# Substitutions in a minibinder against a YqcC-like protein

The target is a YqcC-like domain-containing protein from Moritella.

Target sequence: MTIYLQVQQLLVAIEAELKNTSLWNSVTPSAEALASTTPFCIDTMPFTDWLQFIFLVKMRQLVVMQMPLPHKMAIQPMAEEAFKSLTVDTGELLSLILSFDQLLNTNS

Starting binder: SEEEEEVEEVLEEILEESGLSEEQKEALKKSVKDYRKYFSDRLVKFYLEKFKNGEMTLNDLLFNLTGVFQPNIENQ

Folding the sequences together gives this model.
Amino acid sequence: MTIYLQVQQLLVAIEAELKNTSLWNSVTPSAEALASTTPFCIDTMPFTDWLQFIFLVKMRQLVVMQMPLPHKMAIQPMAEEAFKSLTVDTGELLSLILSFDQLLNTNS
Amino acid sequence: SEEEEEVEEVLEEILEESGLSEEQKEALKKSVKDYRKYFSDRLVKFYLEKFKNGEMTLNDLLFNLTGVFQPNIENQ
């Protein structure tokens, strides 16, 4: 199985888990919010919106175009810090993000 | 604090020793400053150490500190 197929499978799983936990947002952030210069747009949107509207979108584009993927991604530790304020169980979502980090770290 | 001092130390070493352009140094300094407003210095140290040890490229480091996908072109 190619790295792109494995990434695609994890992107599908992350989207499904965002929906399962009701963290999936049906409202697109404003252009101003998406243009935030703060890390992960944390000042204008929850980290889960950054995942949905920036991360998933960009990673899907890279997969479809077979473009180079990030090599040393390590977003799970910061996601864990960002999710501490959420009231839903984010354990499965964090596990999927960790799997994503690990997949890309072995792709060097 | 101890971790705060360690971050400053690692960052200074990177800025002096890494061969980064002035533009790259400014991008890194800004990214670290902005990230520390919202995330722990433990995480900052973790990312900076990986870059210093050659385990991440600058593009990897900037992505992990900002959430902004870097231009993939010239090189990493």

All structures and effects on binding described here are computed estimates, untested by experiment.

## Tyr38→Phe and Phe69→Arg

Where does the variant with Tyr38→Phe and Phe69→Arg stand against the starting design, the first baseline?

Far behind in predicted binding. In the baseline, binder Tyr38 rests on target Thr38 and Ile42, while binder Phe69 lies against target Phe55, Lys58, Met59, Leu62 and Pro70. The variant cannot be placed reliably. A charge in that largely nonpolar patch is a plausible cause, though the lost hydroxyl could also matter.

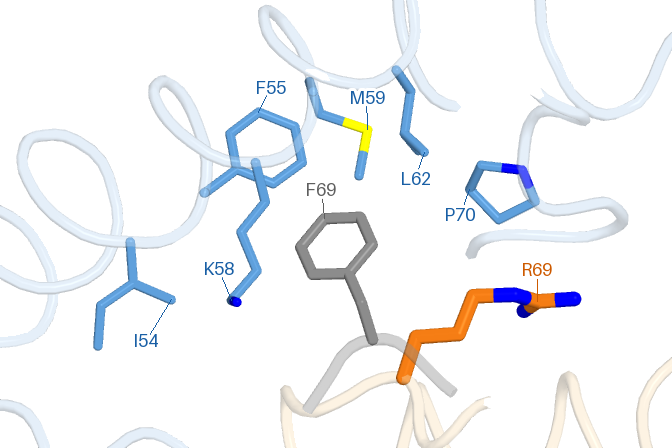
Phe69→Arg near target Phe55, Met59 and Leu62, with the old side chain gray, the new one orange and target residues blue. Each close-up shows one of several predicted models, with close polar atoms joined by dashes; the discussion ignores those that don't recur across predictions.

## Phe69→Leu

Is Phe69→Leu good or bad for binding?

Neither, by prediction, so the baseline stays. In this binder loop, leucine keeps contact with target Phe55, Lys58 and Met59 but gives up Leu62 and Pro70. Elsewhere, binder Tyr35 and Phe39 pick up target Phe40. A smaller hydrophobic side chain apparently suffices at position 69.

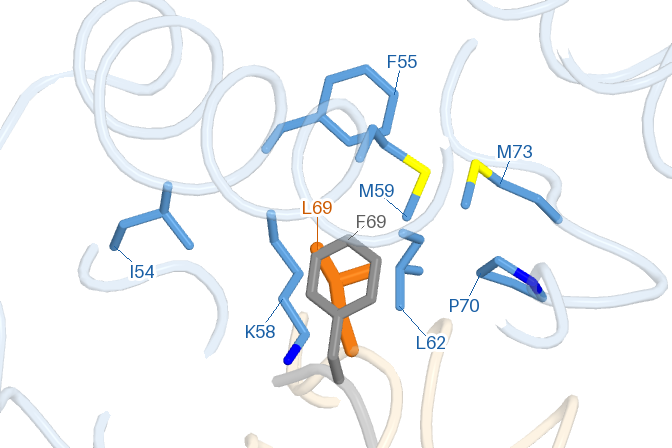
Phe69→Leu beside target Phe55, Lys58 and Met59.

## Phe39→Leu and Phe69→Trp

Do Phe39→Leu and Phe69→Trp make the binder stickier?

No, it is predicted to be less sticky, and neither is kept. Leu39, in the binder's second helix, retains target Met78 and adds Ile42. Binder Trp69 leaves target Phe55, Lys58 and Met59, and hydrogen-bonds to the Pro68 backbone. Binder Ser40 also loses its hydrogen bonds to target Glu81. The larger ring may fit poorly, but either substitution could be responsible.

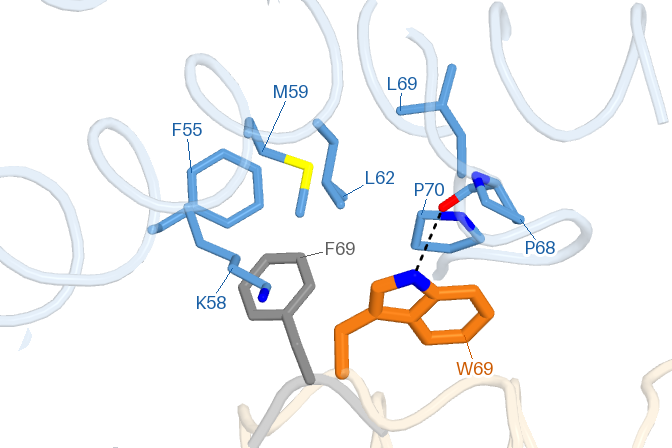
Phe69→Trp with target Phe55, Leu62, Pro68 and Pro70.

## Tyr35→Trp

Does the Tyr35→Trp variant outperform the baseline at binding?

No, it is predicted to underperform badly and is dropped. From the binder's second helix, tyrosine touches target Pro39 and Met78, whereas tryptophan keeps only Pro39. The binder shifts, gaining some contacts but separating its Tyr47 from target Met78 and its Met56 from target Lys72. The extra bulk seems to disturb how it sits.

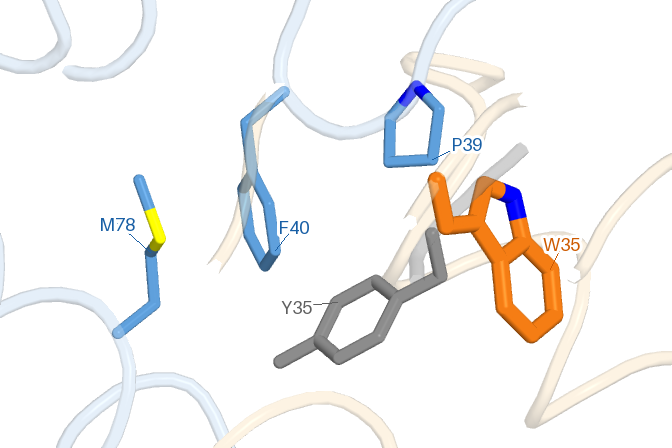
Tyr35→Trp near target Pro39, Phe40 and Met78.

## Thr66→Ile and Gly67→Gln

Where do Thr66→Ile and Gly67→Gln leave the binder relative to the baseline?

Far behind in computed binding, so both are discarded. Binder Thr66 makes a backbone-to-backbone hydrogen bond with target Phe40, and the backbone of binder Gly67 bonds to target Trp50. The variant has no dependable bound arrangement. Glycine permits close approaches and unusual backbone angles, which these bonds may require.

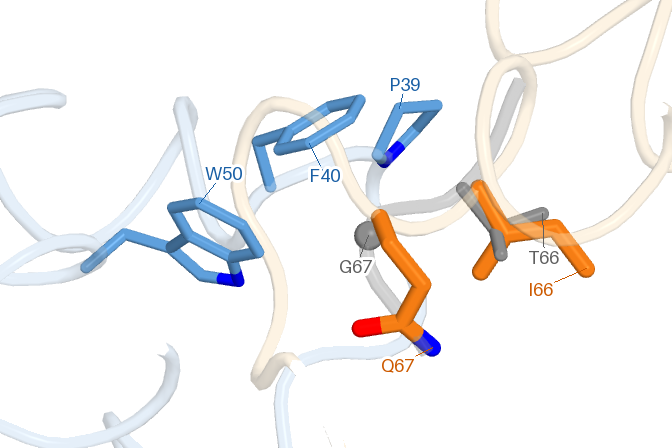
Thr66→Ile and Gly67→Gln overlaid on the baseline pose, near target Pro39, Phe40 and Trp50.

## Phe39→Met and Asn64→Tyr

Is pairing Phe39→Met with Asn64→Tyr good or bad for binding?

Very bad, by prediction, and the baseline holds. Binder Phe39 touches target Met78, while Asn64, in the binder's fourth helix, hydrogen-bonds to the target backbone at Lys72 and Ala74. The variant's placement is uncertain. Tyrosine may be too long for that space, although its effect is not isolated.

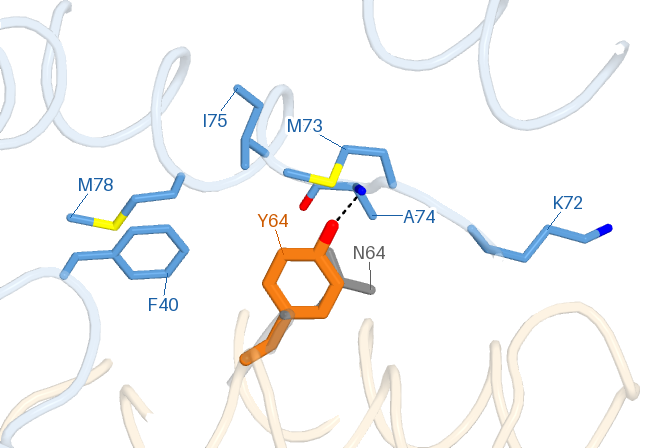
Asn64→Tyr beside target Lys72, Met73 and Ala74.

## Leu43→Thr and Phe69→Tyr

Do Leu43→Thr and Phe69→Tyr make the binder stickier?

No, it is expected to be far less sticky, so neither stays. Leu43, in the binder's third helix, nestles against target Pro77, Met78 and Glu81. The smaller, polar threonine only grazes Glu81, which loses its salt bridge to binder Arg42. Binder Tyr69 trades target Phe55, Lys58 and Met59 for hydrogen bonds to the Pro68 and Leu69 backbone. Lost nonpolar contact at either site could explain the result.

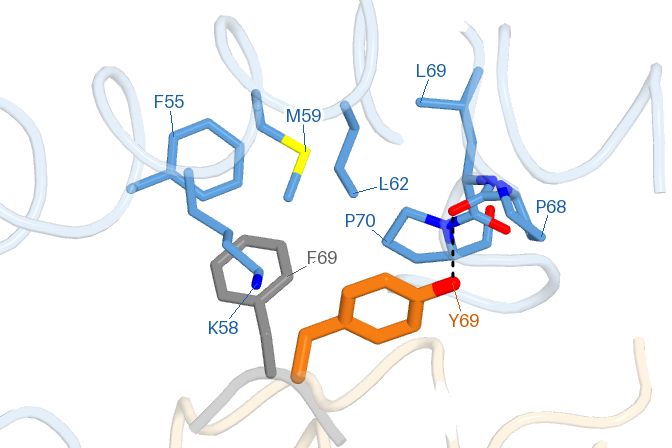
Phe69→Tyr with target Leu62, Pro68, Leu69 and Pro70.

## Phe39→Ile and Thr57→Leu

Does the variant with Phe39→Ile and Thr57→Leu outperform the baseline?

Yes, in predicted binding, and it becomes the new baseline. Binder Ile39 keeps target Met78 and adds Pro39 and Ile42, while neither residue at binder loop position 57 touches the target steadily. The gain comes despite binder Ser40 losing its bonds to target Glu81, and binder Arg42 nearing the like-charged target Lys84. Better nonpolar packing may compensate, but neither substitution can be credited alone.

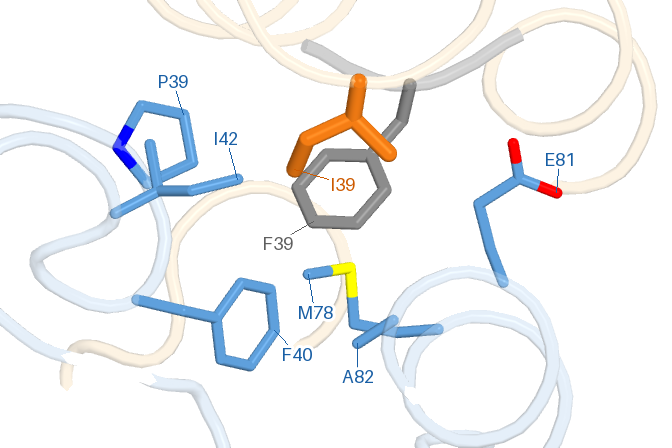
Phe39→Ile among target Pro39, Ile42 and Met78.

## Asp60→Glu

Where does the Asp60→Glu variant stand against this new baseline?

Behind it in predicted binding, so aspartate stays. Either acid, on the binder's fourth helix, lies against target His71 and Lys72. Binder Tyr47 loses its packing against target Ala74, but the local contacts do not explain the decline.

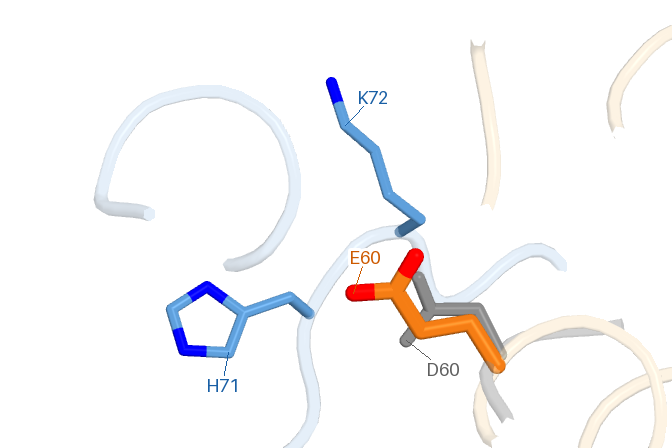
Asp60→Glu beside target His71 and Lys72.

## Asn64→Trp

Is Asn64→Trp good or bad for binding?

Very bad, as modeled, and it is set aside. Binder Asn64 bonds to the backbone of target Lys72 and Ala74, whereas tryptophan yields no trustworthy complex. Its double ring is probably too bulky so near the target's main chain.

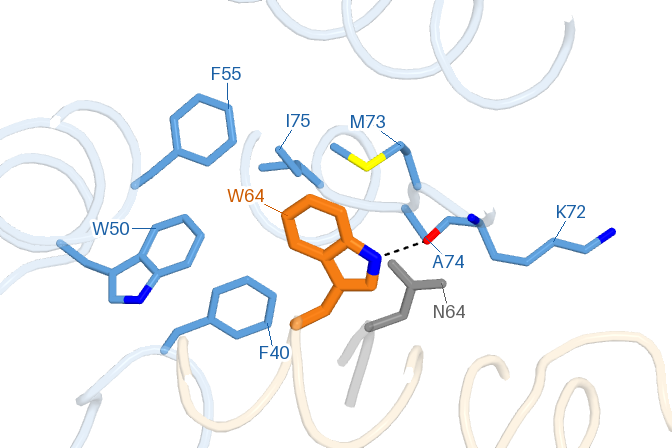
Asn64→Trp with target Phe40, Trp50, Lys72 and Ala74.

## Asn64→His

Does Asn64→His make the binder stickier?

Yes, it is predicted to be stickier, and His64 joins the baseline. Histidine gives up the hydrogen bond to target Lys72, keeps the one to Ala74, and adds contact with Met73 and Ile75. Binder Phe63 also reaches target Trp50. A compact polar ring seems to add packing while preserving a backbone bond, where tyrosine and tryptophan may be too large.

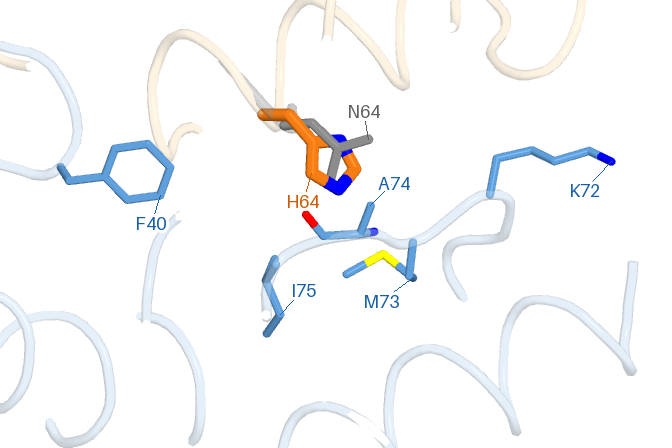
Asn64→His beside target Met73, Ala74 and Ile75.

## Phe69→Tyr

Does the variant with Phe69→Tyr alone outperform the baseline?

No, its computed binding falls far short, and phenylalanine stays. Binder Phe69 sits against target Phe55, Lys58 and Met59, but the variant finds no reliable placement. Since only a hydroxyl is added, this patch appears to disfavor a polar tip or the extra length.

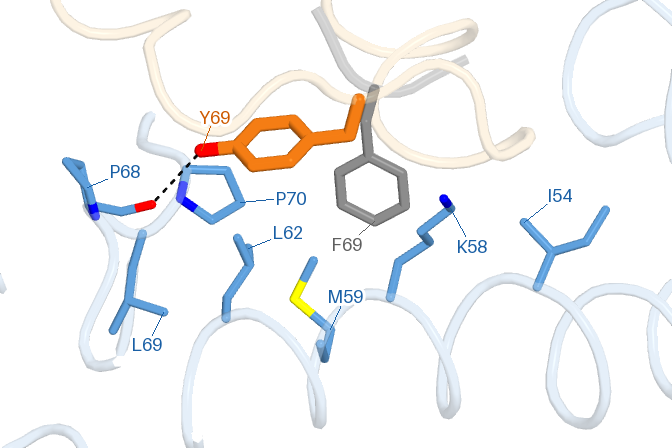
Phe69→Tyr near target Lys58, Met59 and Leu62.

## Gly67→Met

Where does Gly67→Met put the binder relative to the baseline?

Far behind in predicted binding, so glycine remains. Its backbone bonds to target Trp50, and with methionine the binder cannot be positioned with confidence. Together with the earlier glutamine variant, this suggests that the loop needs glycine's small size or flexibility.

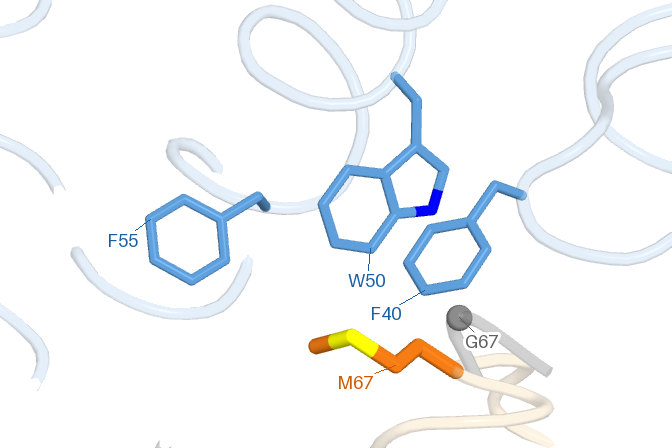
Gly67→Met overlaid on the baseline pose, near target Phe40, Trp50 and Phe55.

## Tyr35→Phe

Is Tyr35→Phe good or bad for binding?

Neither, by prediction, and tyrosine is retained. In this baseline, either ring only brushes target Pro39, Phe40 and Met78. The hydroxyl seems dispensable, although enlarging the ring was costly in the starting design.

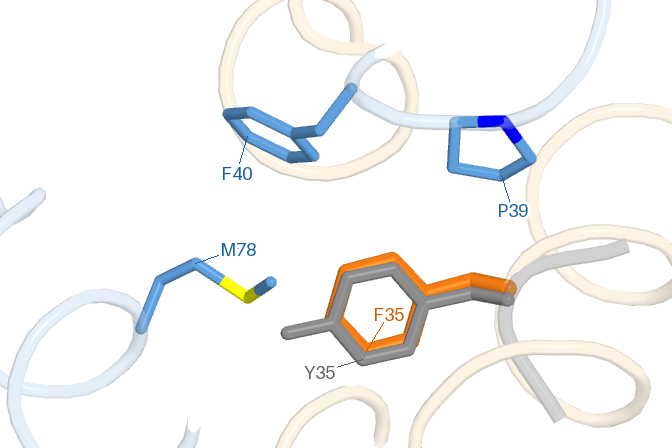
Tyr35→Phe near target Pro39, Phe40 and Met78.

## Glu16→Arg and Met56→Phe

Do Glu16→Arg and Met56→Phe make the binder stickier?

Yes, stickier as modeled, and both enter the baseline. Position 16, in the binder's first helix, has no lasting target contact before or after. Binder Met56 only skims target Lys72 and Ala74, whereas phenylalanine settles against Lys72. Binder Asp60 also gains hydrogen bonds to target His71 and the Lys72 backbone. The ring may steady this edge of the interface, but the charge reversal could contribute too.

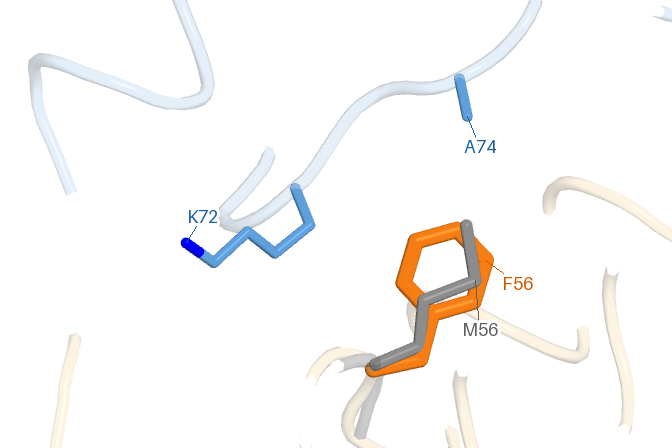
Met56→Phe beside target Lys72 and Ala74.

## Asp60→Glu alongside Phe56 and His64

Does the Asp60→Glu variant outperform this updated baseline?

No, they are predicted to bind alike, so aspartate stays. The longer glutamate still touches target Lys72 but loses both hydrogen bonds, and neither it nor binder Leu57 contacts target His71. The contacts leave unexplained why the substitution is neutral here and harmful earlier.

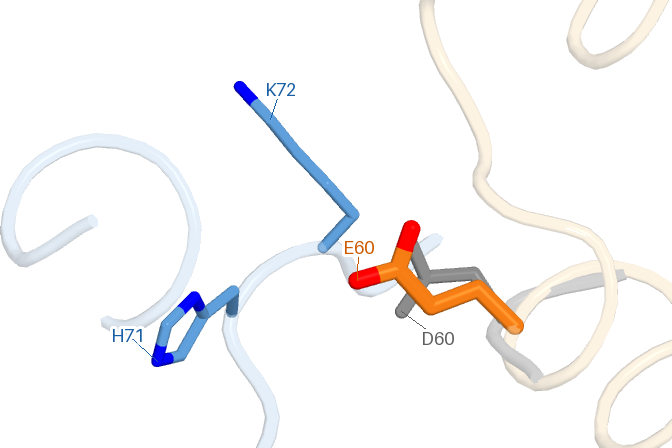
Asp60→Glu with target His71 and Lys72.

## What this target wants from a binder

The best design carries Glu16→Arg, Phe39→Ile, Met56→Phe, Thr57→Leu and Asn64→His. It is predicted to bind far better than the start, with a confidently modeled interface.

Final binder: SEEEEEVEEVLEEILRESGLSEEQKEALKKSVKDYRKYISDRLVKFYLEKFKNGEFLLNDLLFHLTGVFQPNIENQ

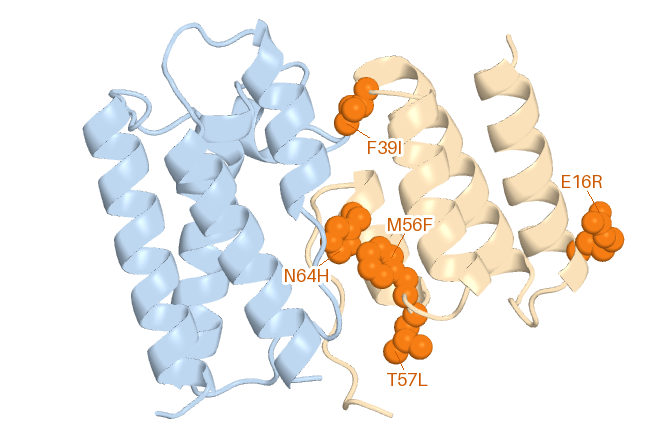
The final complex, with the target pale blue, the binder pale orange and side chains that differ from the start as orange spheres.

The predictions favor hydrophobic side chains at binder positions 39, 43 and 69: isoleucine against target Ile42 and Met78, leucine against target Pro77 and Met78, and phenylalanine or leucine against target Phe55 and Met59. They also favor binder Phe56 beside target Lys72, though its gain, like that of Ile39, comes with a partner substitution.

The favored polar contacts often involve the backbone. Binder His64 and Tyr47 bond to the main chain of target Ala74, binder Asp60 to that of target Lys72, and the binder backbone at Thr66 and Gly67 to target Phe40 and Trp50. Binder Arg42 adds a salt bridge to target Glu81.

On the binder, the predictions argue against tryptophan at 35 or 64, tyrosine at 69, and replacing Gly67. Paired substitutions also cast doubt on threonine at 43, tyrosine at 64, and arginine or tryptophan at 69.